A phenylalanine stands out from one helix of the target, a DUF2383 domain-containing protein from Flavobacteriales, offering a flat, nonpolar surface beside a row of acidic side chains.

Target sequence: MHNERTVATLNDLLNITNDRIQGFAKVEDKVWDTYSPLKGDYDQMVAQSQVMKSELMNLITERGGNPDNTGTAVGAIHRGWIDVKNSFSGDKTESTLENVVFGEEAAIDAYQDALDSGDLCPESSRVVSDQLHHLKSSYNKFNNLNELKN

Starting design, a 65-residue minibinder: SREEEIAELSRQLKGAENEFLALKERRGRRRERGDPPELVAEDTQLMKEARSLAAFLWHQVVALQ

That phenylalanine is F102, and the starting binder meets it with E17 and F20 from its first helix and A54 from its second. Each candidate carries mutations in the binder and is compared with the running best, initially the starting design. All structures and outcomes come from computational prediction, and none is measured.

## Candidate 1: E49I and L57R

When E49I and L57R are introduced into the second helix, predicted binding declines. Binder E49 rests against target H78, whereas isoleucine only grazes target W81. Position 57 makes no lasting contact as leucine or arginine. Losing H78 may matter, but the two effects cannot be separated, and neither mutation is kept.

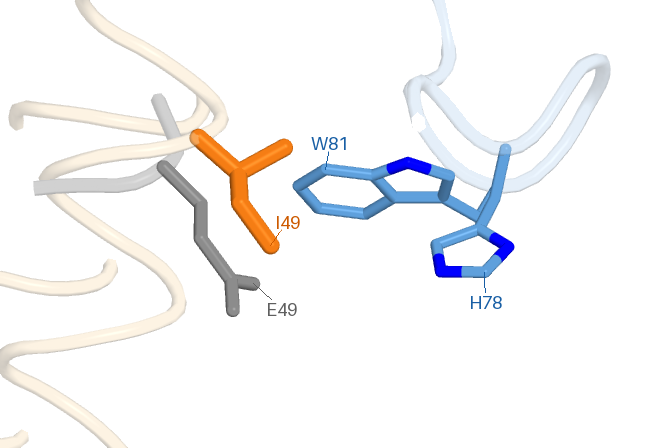
E49I near target H78 and W81, with the old side chain gray, the new one orange and target residues blue. In every panel, a dashed line is a polar contact in that particular model; the text counts only contacts that most of the models share.

## Candidate 2: L9Q and R27Y

The L9Q and R27Y variant is predicted to bind much less strongly than the running best. In the first helix, L9 has no steady target contact, while R27 forms salt bridges with target D109 and D113. The variant cannot be placed reliably on the target. A neutral tyrosine cannot replace those charge pairs, making R27Y the likelier cause.

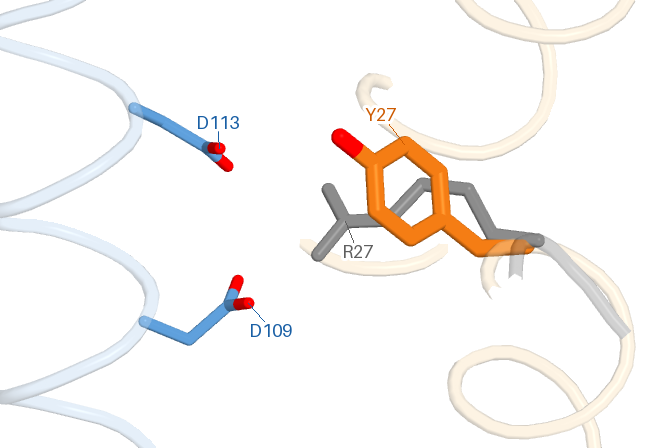
R27Y beside target D109 and D113, with the variant laid onto the earlier design's pose.

## Candidate 3: E19L and H59Y

According to the structural model, E19L with H59Y sharply decreases binding. Binder E19 lies against target W81 and pairs with the charge of K85, while binder H59 only brushes target Q22 and K26. Leucine cannot form that salt bridge, but the variant has no dependable modelled arrangement, so the cause remains open.

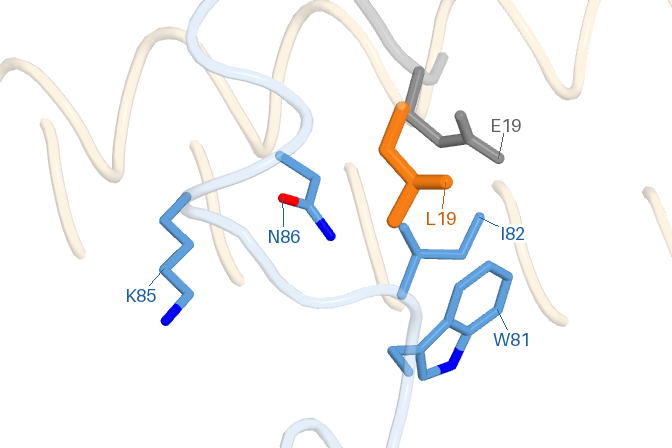
E19L with target W81, I82, K85 and N86.

## Candidate 4: E49P and L53A

Judged against the running best, the predicted hold of the E49P and L53A variant is neither firmer nor looser. The two positions leave target H78 and I82, respectively, for W81, which the proline scarcely reaches. Binder R51 loses its salt bridge to target D19, while binder R11 and L21 gain target F88 and F102. These changes may offset one another, and the starting design stays.

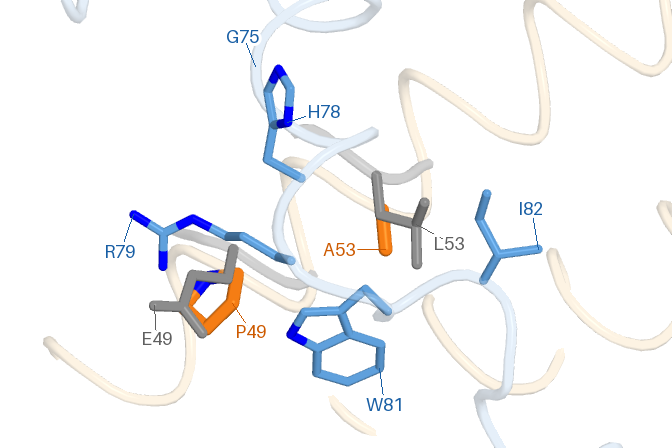
L53A and E49P near target H78, W81 and I82.

## Candidate 5: F20V and V62G

In the presence of F20V and V62G, modelled binding appears greatly diminished. Binder F20 covers target F102, A106 and D109, and V62, near the end of the second helix, leans on target K26. No reliable complex emerges for the variant. Both mutations remove nonpolar surface, and glycine also tends to weaken helices, so either could contribute.

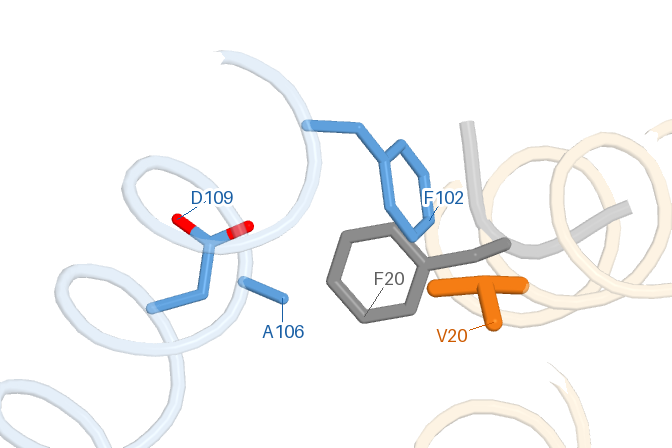
F20V facing target F102, A106 and D109.

## Candidate 6: E19Y and F20W

E19Y and F20W leave the binder's predicted hold tighter than that of the running best. Y19 exchanges the contacts with target W81 and K85, salt bridge included, for nonpolar V84 and F88. W20 keeps target F102, A106 and D109 and extends to E105. Broader aromatic coverage plausibly helps, though neither mutation can be credited alone.

The binder also shifts: its Q12 reaches target W81, its A22 reaches F88, and its E17 comes near the like charge of E94. Binder L53 and A54 lose their packing against target I82 and F102. This candidate becomes the running best.

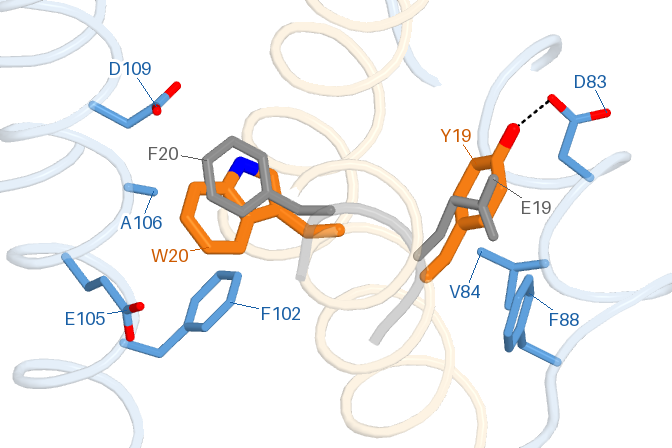
F20W and E19Y among target V84, F88, F102, E105, A106 and D109.

## Candidate 7: K14R

When K14R is introduced into the running best, computed binding holds steady. Lysine and arginine both form a salt bridge from the first helix to target E94, which may explain the tie. Arginine leaves target G90 and approaches positively charged K92 without evident net cost. K14 is retained.

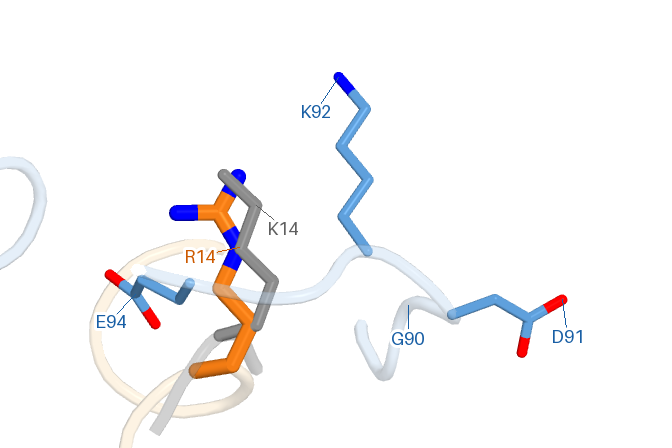
K14R near target G90, K92 and E94.

## Candidate 8: Y19W

It seems from the prediction that the Y19W variant binds about as strongly as the running best. Tryptophan keeps target V84 and F88 and adds G80 and W81, but binder Q12 loses its own contact with W81. Either aromatic ring apparently serves this patch, and Y19 stays.

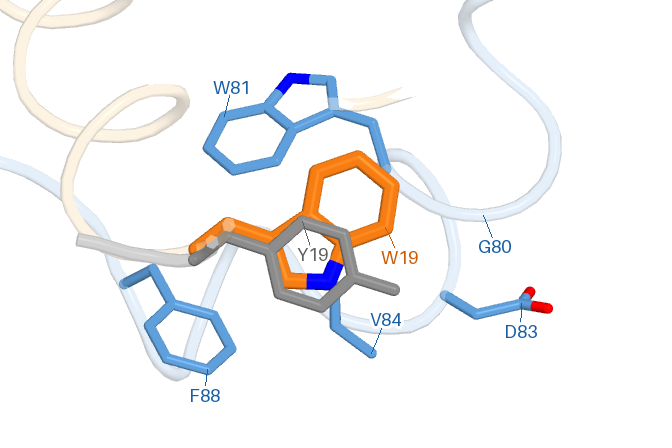
Y19W against target G80, W81, V84 and F88.

## Candidate 9: Q12F and E49L

According to the structural model, Q12F with E49L greatly decreases binding. Position 12 still touches target W81. Binder E49, which now pairs with target R79, gives up that salt bridge for a leucine contact with A76. Binder Y19 and A22 both lose target F88, and binder L53 loses I77. The added nonpolar groups seem to disturb more than they supply.

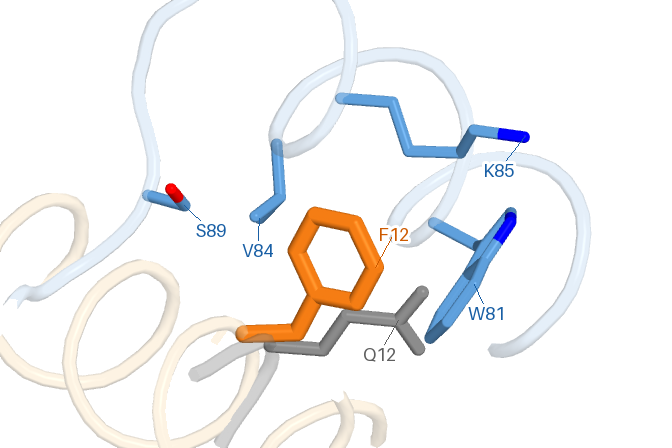
Q12F beside target W81, V84, K85 and S89.

## Candidate 10: R27I and R51Y

Judged against the running best, the R27I and R51Y variant has a far looser predicted hold. Isoleucine abandons the salt bridges to target D109 and D113 and finds no steady partner. Y51 preserves the arginine's contacts with target I16 and A106, adds T72 and hydrogen bonds to D19. The lost charge pairs offer the simpler explanation, although replacing R51 may also cost something.

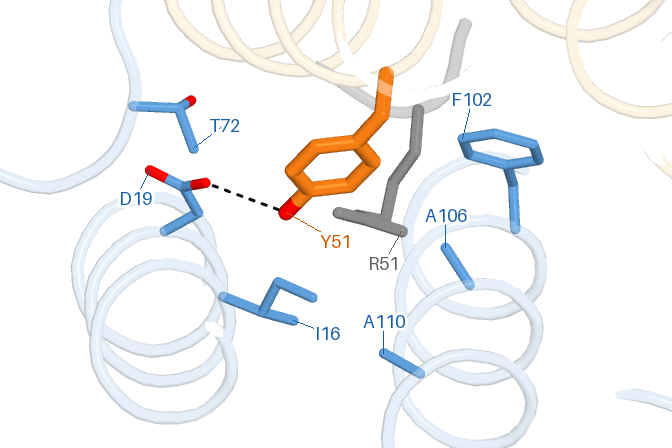
R51Y among target I16, D19, T72 and A106.

## Candidate 11: R51P

In the presence of R51P, computed binding appears diminished. Proline retains target A106 but not I16, and binder W58 loses target V100. New contacts from binder S10, R11 and L13 to target T93, D91 and E94 do not compensate. Proline probably lacks the reach of arginine and may also distort the second helix.

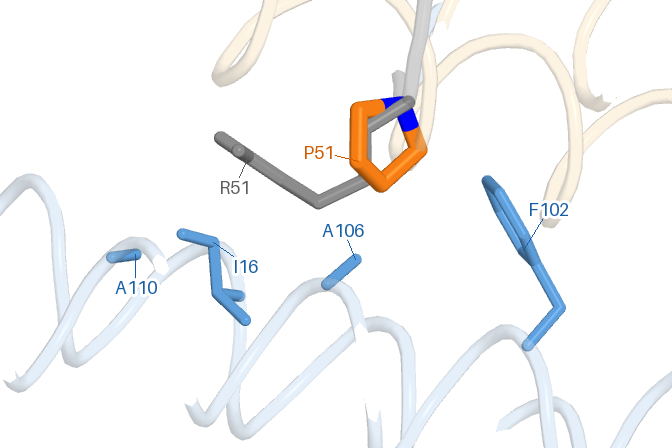
R51P with target I16, F102, A106 and A110.

## Candidate 12: L13F and A16K

L13F and A16K leave the modelled hold much looser than that of the running best. F13 settles against target N99, which leucine only skims, whereas K16 loses alanine's faint contact with target V84. The binder shifts, separating its Q12, K14 and Y19 from target W81, G90 and V84, respectively. One or both larger side chains may prevent the first helix from seating as before.

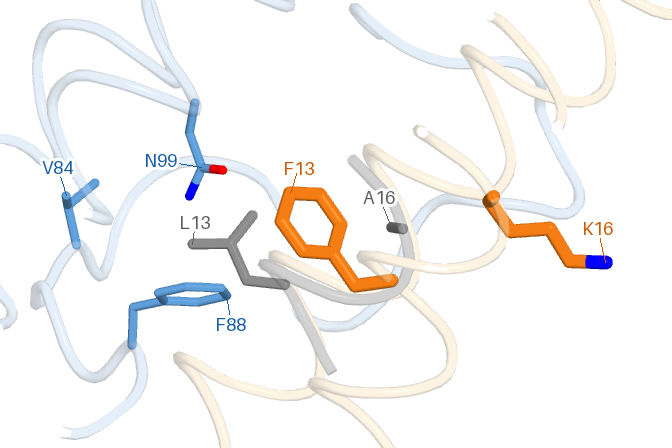
A16K and L13F near target V84, F88 and N99.

## Candidate 13: F56Y

When F56Y is introduced into the running best, predicted binding improves. F56, in the second helix, has no stable target partner, but tyrosine lies against target I77. Binder S52 also gains target T72, and binder W58 gains K26. No hydrogen bond is evident for the added hydroxyl, so the benefit may come from closer seating of this helix. Y56 is carried forward alongside Y19 and W20.

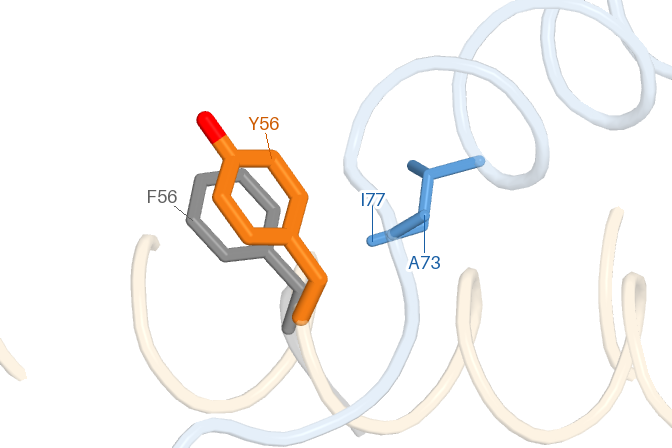
F56Y beside target A73 and I77.

## Candidate 14: N18Y and L53V

The N18Y and L53V variant is expected to bind less strongly than the running best. Y18 makes fuller contact with target F88 than asparagine does. However, L53 spans target G80, W81 and V84, while valine reaches only W81, and binder K14 loses target G90. Reduced packing may contribute, but alanine is tolerated at 53 in candidate 4, before the binder shifts, so shortening alone is an uncertain explanation.

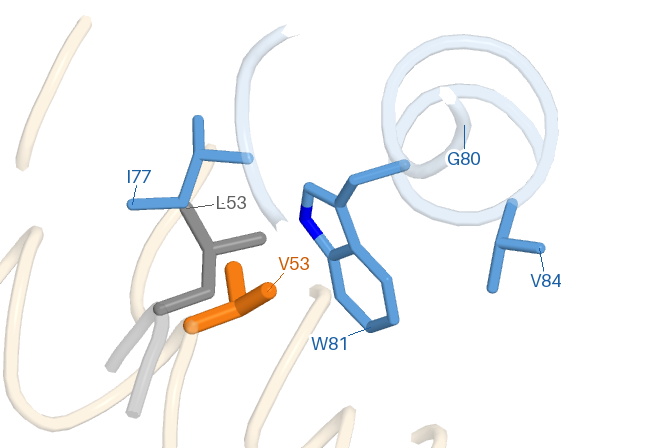
L53V facing target I77, G80, W81 and V84.

## Candidate 15: A22I

According to the structural model, A22I strongly decreases binding. Both side chains touch target F88 from the first helix, and the differences appear on the second. There, S52 loses target T72 and W58 loses target K26 and T96, although E49 gains target I77. The branched isoleucine may act as a wedge, displacing distant contacts while keeping its own.

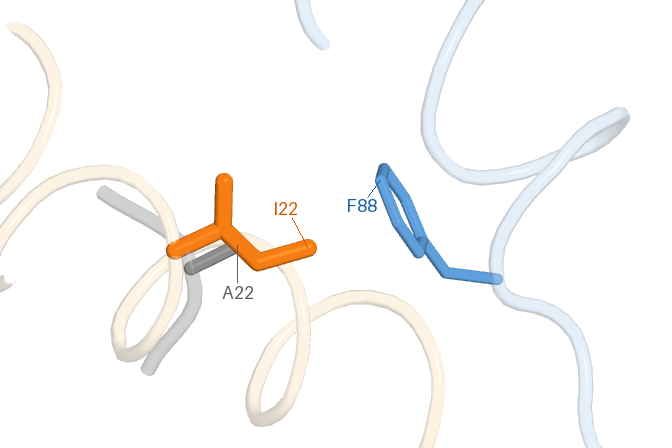
A22I against target F88.

## Candidate 16: R27Y and E49Y

Judged against the running best, the R27Y and E49Y variant's computed hold is far looser. Beforehand, binder R27 pairs with target D109 and D113, and binder E49 rests on target A76. Afterward, the binder's position is too uncertain to assign contacts. The resemblance to candidates 2 and 10 points toward the missing arginine, though each case includes a second mutation.

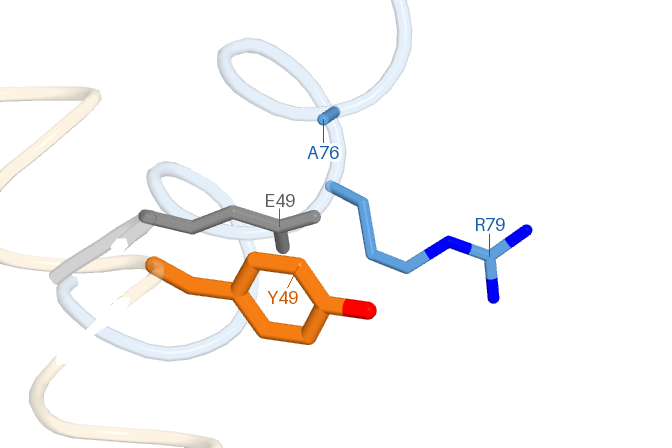
E49Y near target A76 and R79.

## Candidate 17: E17Q and Y56F

In the presence of E17Q and Y56F, predicted binding appears enhanced. Glutamine keeps the contact with target F102, removes a negative charge near target E94 and hydrogen bonds to N99. Restoring F56 gives up target I77 for a glancing touch on T72, which binder S52 no longer contacts.

This variant becomes the running best. It differs from candidate 6 only by E17Q and ranks above it, so the glutamine helps in its own right, probably by exchanging repulsion for a hydrogen bond.

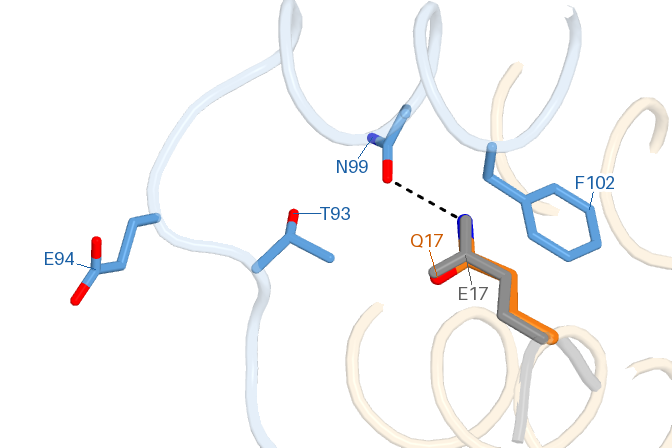
E17Q among target T93, E94, N99 and F102.

## Candidate 18: Q17Y and A54L

Q17Y and A54L leave the predicted hold much looser than that of the running best. Y17 stays on target F102 but hydrogen bonds to E105 instead of N99, and L54 presses on F102, which alanine hardly reaches. Binder W20 loses F102, binder K24 loses its salt bridge to E105, and binder W58 loses target K26. Despite new contacts from binder L13 and K14, the extra bulk seems to crowd out established partners.

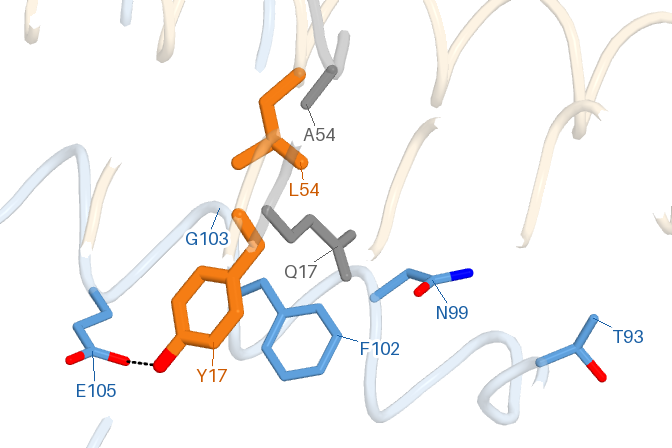
Q17Y and A54L around target N99, F102 and E105.

## The resulting design

Candidate 17 is the overall best. It carries E17Q, E19Y and F20W, has a confidently modelled interface and ranks far above the starting design in predicted binding.

Final sequence: SREEEIAELSRQLKGAQNYWLALKERRGRRRERGDPPELVAEDTQLMKEARSLAAFLWHQVVALQ

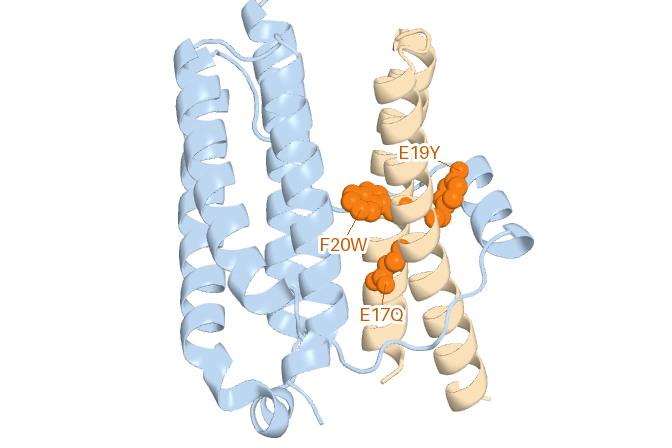
The whole final complex, with the target pale blue, the binder pale orange and the side chains that differ from the start as orange spheres.

On the binder's first helix, the predictions favor aromatic side chains at 19 and 20: tyrosine or tryptophan against target V84 and F88, and tryptophan across target F102, E105, A106 and D109. Beside them, they favor a neutral amide at 17 that can hydrogen bond to target N99, and a small residue at 22. Positive charges line the target's acidic row, with binder K24 meeting E105, R27 meeting D109 and D113, and R31 meeting D113. Lysine and arginine serve about equally at 14.

On the second helix, the preferred design keeps a long, positive R51 against target I16, A106 and D19, and a nonpolar L53 against target W81. Binder W58 spreads across target G23, K26, T96, N99 and V100, though no candidate tests its replacement.

The predictions argue against proline at 51 and added bulk at 22. With less certainty, because the mutations come in pairs, they also disfavor removing the charge at 27, shrinking 20 and 62, and enlarging 13 and 16 or 17 and 54. On this target, a larger side chain that gains a local contact often costs several elsewhere.